# Shaping a nanobody against the flagellar protein FliT

The nanobody covered a mostly helical surface of FliT, together with an adjoining loop. Leucines and isoleucines lay there among serines and charged side chains, offering both nonpolar packing and hydrogen bonds. Nothing was tested in the laboratory: all structures and effects on binding were a model's predictions.

Target: MTLMSLAEKLSDLTRQALSYTDARDWAALELLQNEREKLLLQLRDHISERPVQSEQESLRLAEILNQIKDADQGMSQRIERLKAELLDENHDLKKGQRMQKAYKPLG

Starting nanobody: QVQLQESGGGLVQPGGSLRLSCIASGRVSSLNLLGWFRQVPGKERTFVSGIYTTGGIPYYVNSVKGRFTISRDRAKNTVYLQMNSLKPEDTAVYYCAAYEVKSRTWYWGQGTQVTVSS

In silico complex, binder last:
Amino acid sequence: MTLMSLAEKLSDLTRQALSYTDARDWAALELLQNEREKLLLQLRDHISERPVQSEQESLRLAEILNQIKDADQGMSQRIERLKAELLDENHDLKKGQRMQKAYKPLG
Amino acid sequence: QVQLQESGGGLVQPGGSLRLSCIASGRVSSLNLLGWFRQVPGKERTFVSGIYTTGGIPYYVNSVKGRFTISRDRAKNTVYLQMNSLKPEDTAVYYCAAYEVKSRTWYWGQGTQVTVSS
């Protein structure tokens, strides 16, 4: 497995994570995140074992990792939006529960 | 848009240690690679060590691997180069450098002198 193929696979998994976030498939996202973390460790080990030898290779890796950075920012924004939506929904449910409590049938 | 300021250079005996620091300011969130280059007078500036901001992945040239350690404090926007087991051939001006993929631009510090001599 080459350095660049590891980096590209990590980038592909990161883009896939955006899809699971959009679908609200949290179980799939968790499994994918575990795989991303394992690949990141493999990438670190690969670089530690075989140092990047040229500026061109170093900058190419920076480009691939920037794609991951951009996708992670998008995923983070989606997750924060979903958290806000869920909080609003939970707030609305609590208003409904207050209405239910205030109304009690006399018989 | 990015300013880099190095510190920590100096005179040290062979086998000694120094720790270089580089504080980044400005639009630092867009930087993708932070690192160090060094230059001996009359020669080209050469890469020493870097860290990819995505994943915090360090890397080194062979001549310093095992002796130098790069690290990053994200909260302080600071990158460090711990230099151990220093040799006379490590004598150079050390430059902090940062690379921004989006603009394909390198940013440079002013340099700090490291001298390893008996």

Numbering ran sequentially along each chain, without an antibody scheme. At the start, the binder's CDR1 met target N66 and K69, its CDR2 reached from target L40 and I47 across to L65, and its CDR3 lay around target L59. Each mutant was made from, and compared with, the best design so far, called the template.

## 1. S30→Q, I57→Q and P58→Q

Introducing these three glutamines brought a large predicted loss. Binder I57 had rested against target L40, L43, R44 and I47, whereas binder S30 and P58 had only grazed FliT. The mutant could not be placed reliably. A polar amide probably suited that largely nonpolar patch poorly, but no substitution was isolated.

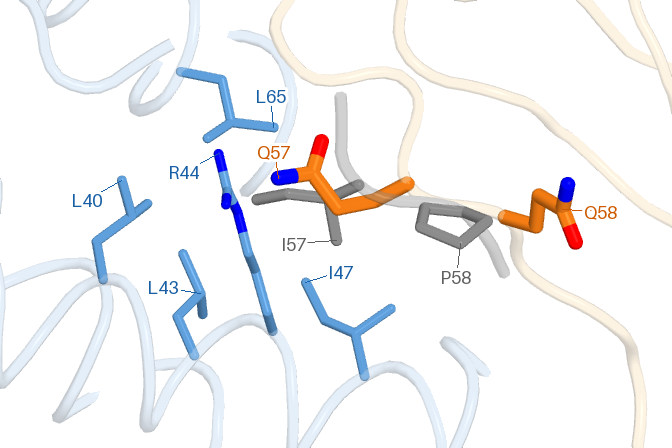
Binder I57→Q and P58→Q near target L40, L43, R44, I47 and L65, with old side chains gray, new ones orange and target residues blue. In every panel, a dashed line is a polar contact in that particular model; a bond that most other predictions lack is treated as absent in the text.

## 2. I57→L

With I57→L, predicted affinity increased. Leucine touched the same target residues as isoleucine: L40, L43, R44 and I47. Binder T54 even lost its hydrogen bond to the backbone of target L65, so the contacts did not explain the gain. Leucine branches one carbon farther from the backbone and may have fitted better. This mutant became the template.

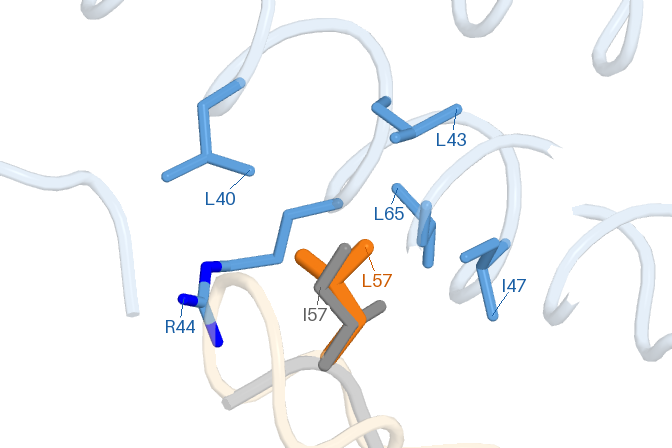
Binder I57→L among target L40, L43, R44, I47 and L65.

## 3. L31→A, G56→L and L57→M

Together, these substitutions were predicted to impair binding severely. In the template, binder L31 had brushed target K69, the backbone of binder G56 had hydrogen-bonded to target R44, and binder L57 had covered the nonpolar patch. No dependable complex emerged, so added bulk at position 56 could not be separated from the other changes.

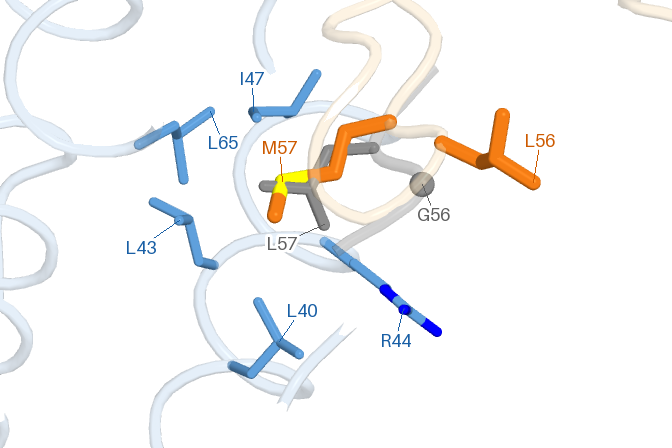
Binder L57→M and G56→L with target L40, L43, R44, I47 and L65.

## 4. Y52→P and G55→S

This pair was predicted to destabilize the complex greatly. Binder Y52 had hydrogen-bonded to target S58 and lain against L61, A62 and L65, while the backbone of binder G55 had bonded to target R44 and L106. The mutant's placement was uncertain. Proline lacks tyrosine's aromatic ring and hydroxyl and constrains the backbone, making it a plausible cause, though serine may have contributed.

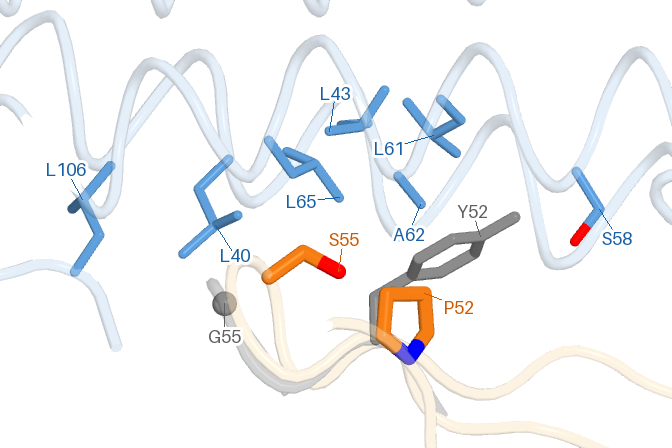
Binder Y52→P and G55→S, superimposed on the template's pose, with target L40, L43, S58, L61, A62, L65 and L106.

## 5. G56→D

Predicted affinity decreased with G56→D. Glycine's backbone hydrogen bond to target R44 gave way to a faint contact. Binder Y52 also lost a hydrogen bond to target S58, and binder T54 left target I68. New contacts with target P51 and E49 apparently did not compensate in this template.

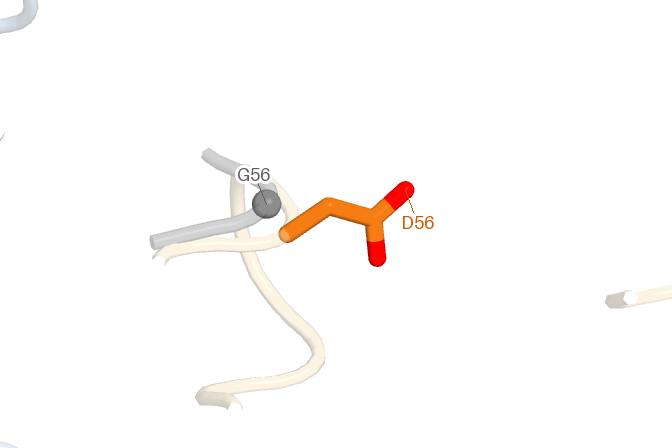
Binder G56→D, with no target residue near enough to draw.

## 6. V28→T

V28→T was predicted to be tolerated, leaving binding about unchanged. Neither valine nor the similarly shaped threonine made lasting contact with FliT from this CDR1 position, which probably explained the indifference. The template kept valine.

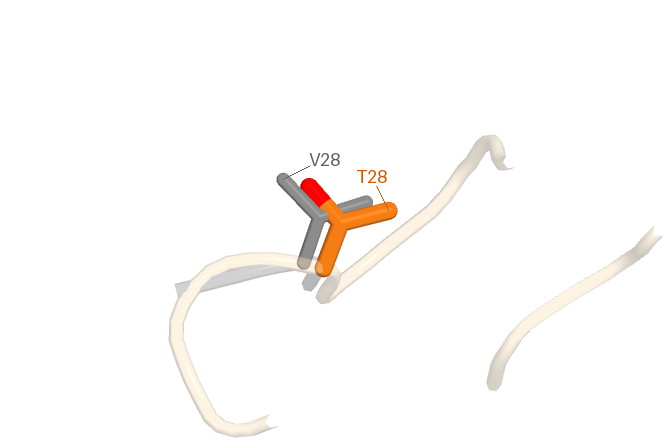
Binder V28→T, with no target residue within drawing range.

## 7. G55→F, P58→S and Y99→W

These three substitutions were predicted to be advantageous. Binder F55 kept the backbone bond to target R44 and laid its ring against target L40, L65 and I68, where glycine had offered no side chain. Binder S58 only skimmed the surface, and binder W99 met target L59 as tyrosine had. Hydrogen bonds to target K69 and S58 were lost elsewhere. Burial of nonpolar surface by F55 was a plausible contributor, although this mutant did not isolate it. All three were carried forward.

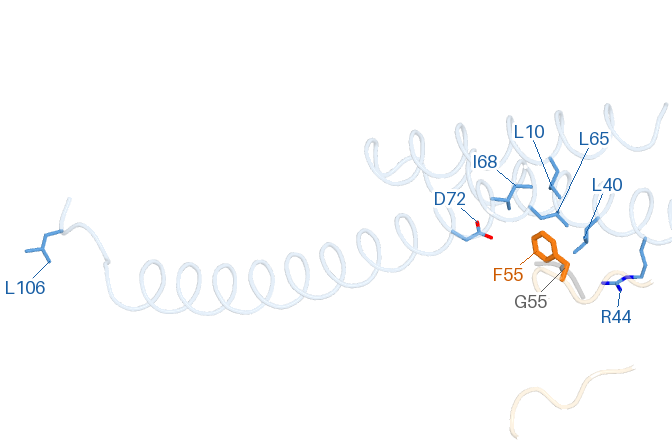
Binder G55→F with target L10, L40, R44, L65, I68, D72 and L106.

## 8. G56→D and S103→A

The combination gave a predicted gain. Binder D56 again gave up the backbone bond to target R44, and binder position 103 made no steady contact before or after. However, binder framework residues F47 and V61 now reached target V52. Since G56→D alone had been unfavorable earlier, either the altered template or S103→A could have made the difference. Both substitutions entered the template.

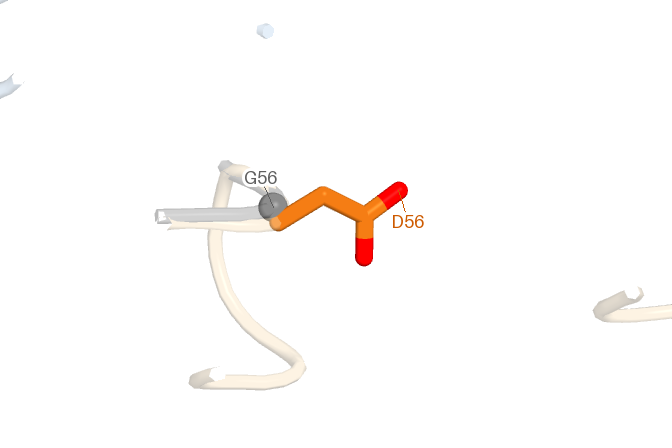
Binder G56→D, without any target residue close enough to show.

## 9. F55→N and Y59→L

These substitutions were predicted to be highly damaging. Binder F55 had contacted target L40, L65, I68, L106 and G107, while binder Y59 had covered target I47 and V52 and hydrogen-bonded to target S58. The mutant had no trustworthy binding geometry. Removing both rings probably cost much of that packing, though their shares remained unknown.

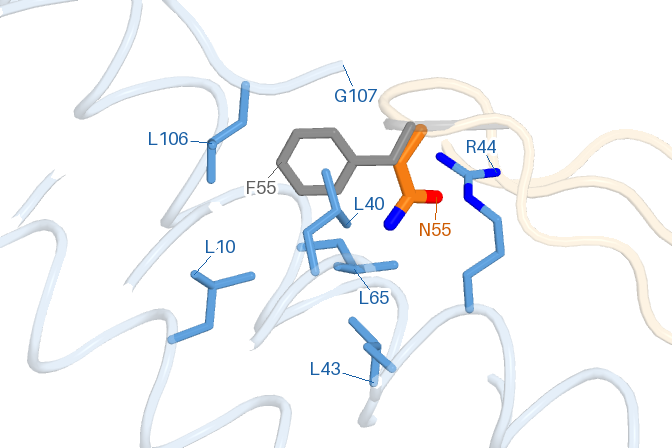
Binder F55→N, overlaid on the template's pose, with target L10, L40, L43, R44, L65, L106 and G107.

## 10. Y52→L and D56→E

Predicted affinity decreased sharply for this pair. Binder L52 still met target L61, A62 and L65, but lost tyrosine's contact with target I47 and its bond to the backbone of target S58. Binder E56, like aspartate, scarcely reached target R44, and the framework contacts with target V52 disappeared. The shorter, hydroxyl-free residue at position 52 seemed the likelier cause, without being tested alone.

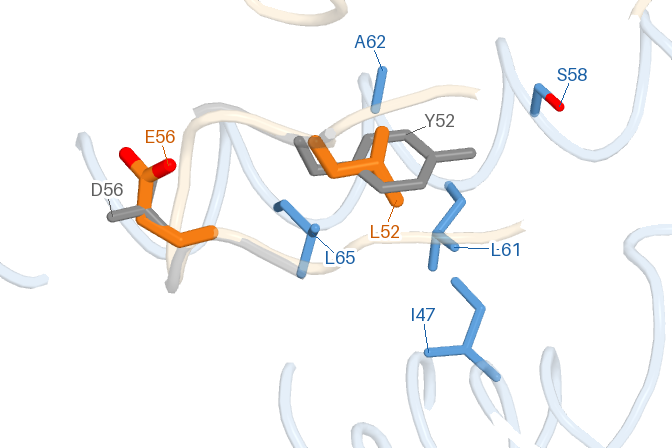
Binder Y52→L and D56→E with target I47, S58, L61, A62 and L65.

## 11. L57→I and Y59→I

Two isoleucines at these positions were predicted to impair binding. Binder residue 57 kept target I47 and L65 but released L43 and R44. Binder residue 59 kept only target V52, losing I47 and the hydrogen bond to target S58. Either β-branched side chain may have covered the surface less well than its predecessor.

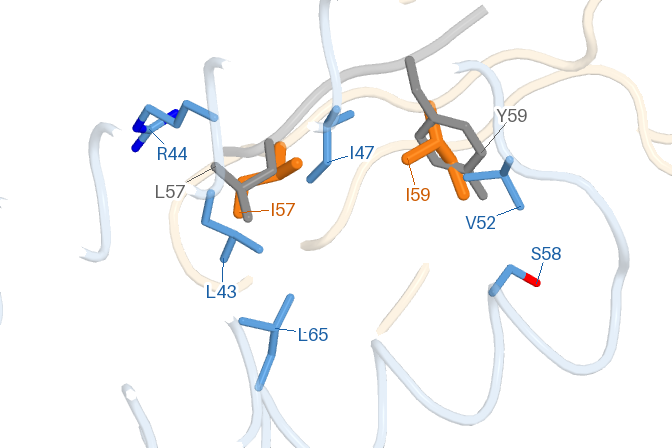
Binder L57→I and Y59→I beside target L43, R44, I47, V52, S58 and L65.

## 12. L57→I and W99→Y

Restoring these two starting residues produced a predicted loss. Binder I57 no longer reached target L43 or L65, whereas binder Y99 preserved the contact with target L59. Framework packing against target V52 also vanished. The result agreed with the preference for leucine seen in mutant 2, although position 99 may have mattered too.

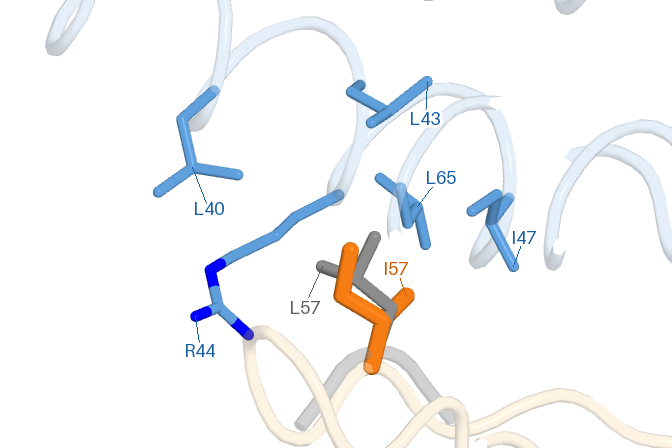
Binder L57→I among target L40, L43, R44, I47 and L65.

## 13. Y59→H

Y59→H was predicted to destabilize the complex. Histidine still lay against target I47 and V52 but made no hydrogen bond to target S58. This single substitution suggested that a ring was insufficient here, and that tyrosine's longer reach and hydroxyl were useful.

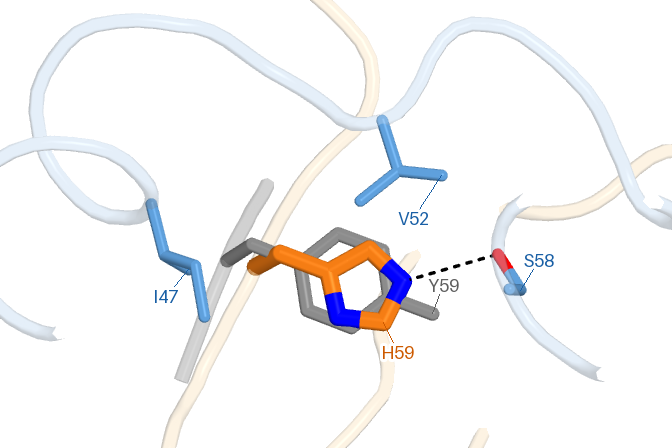
Binder Y59→H beside target I47, V52 and S58.

## 14. F55→I

Isoleucine in place of F55 was predicted to be damaging. The backbone bond to target R44 survived, but packing shrank to target L65 alone. Nearby, binder L57 lost target L43 and L65, and binder Y52 lost its bond to the backbone of target S58. Hydrophobicity alone apparently could not replace the span of a flat ring.

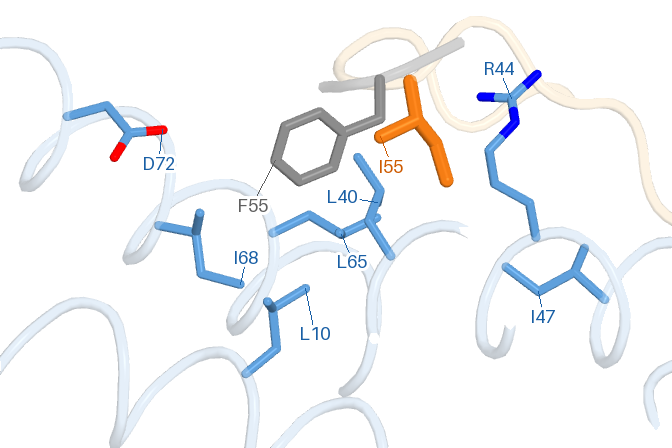
Binder F55→I with target L10, L40, R44, I47, L65, I68 and D72.

## 15. L57→R and S58→R

A large predicted loss followed these neighboring arginine substitutions. Binder L57 had nestled among target L43, R44, I47 and L65, while binder S58 had been peripheral. No reliable arrangement was found for the mutant. Long, positive side chains probably suited neither the nonpolar patch nor the like charge of target R44.

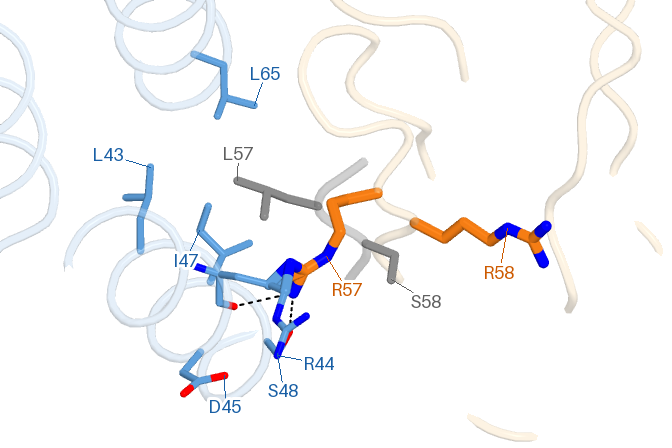
Binder L57→R and S58→R with target L43, R44, D45, I47, S48 and L65.

## 16. S29→R, F55→Y and V101→T

For this triple mutant, predicted affinity decreased. Binder Y55 gained a hydrogen bond to target D72 but lost target L106 and G107. Binder T101 kept target E63 and lost A62, while binder R29, like serine, only grazed target K69. The framework also let go of target V52. The new bond apparently did not offset the reduced packing, but no one substitution could be blamed.

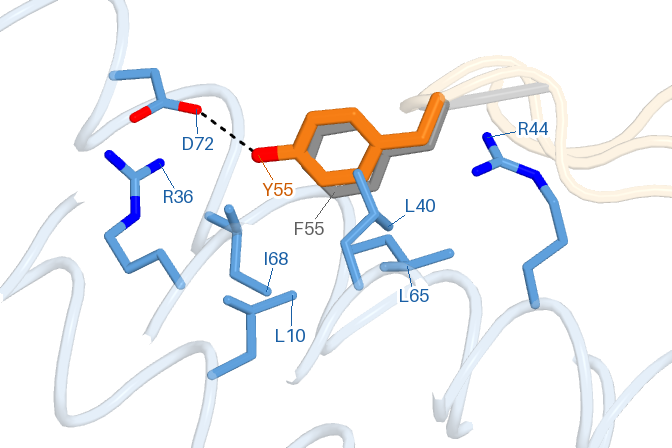
Binder F55→Y with target L10, R36, L40, R44, L65, I68 and D72.

## The resulting design

Mutant 8 was the best overall, with a large predicted gain over the start. It carried G55→F, G56→D, I57→L, P58→S, Y99→W and S103→A, and its interface was modelled with confidence.

Final nanobody: QVQLQESGGGLVQPGGSLRLSCIASGRVSSLNLLGWFRQVPGKERTFVSGIYTTFDLSYYVNSVKGRFTISRDRAKNTVYLQMNSLKPEDTAVYYCAAWEVKARTWYWGQGTQVTVSS

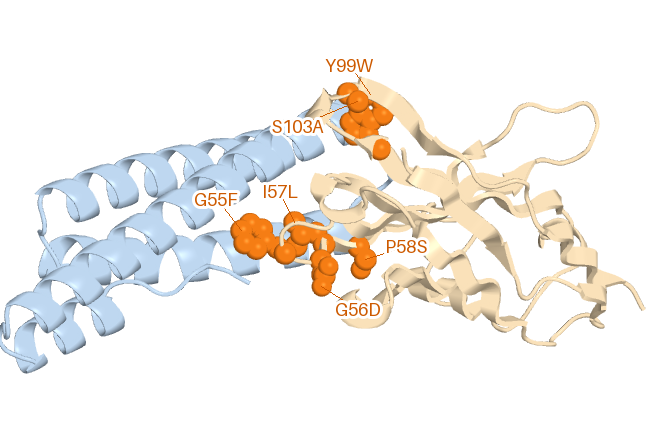
The whole final complex, with the target pale blue, the binder pale orange and side chains differing from the start as orange spheres.

## What FliT wanted from a binder

The predictions favored an interface centered on the binder's CDR2. Phenylalanine suited position 55, spanning target L40, L65 and I68, and leucine suited position 57, against target L43, R44, I47 and L65. Tyrosines at binder positions 52 and 59 combined nonpolar packing with hydrogen bonds to target S58.

Around this core, binder F47 and V61 met target V52, binder W99 and W106 covered target L59, and binder R104 formed a salt bridge with target E63. Their separate contributions were not established, and the value of binder D56 remained uncertain.

The predictions disfavored isoleucine at binder position 55 or 57 and histidine at 59. They also argued, through combined substitutions only, against removing the tyrosine at 52 or placing polar or charged side chains at 55 and 57.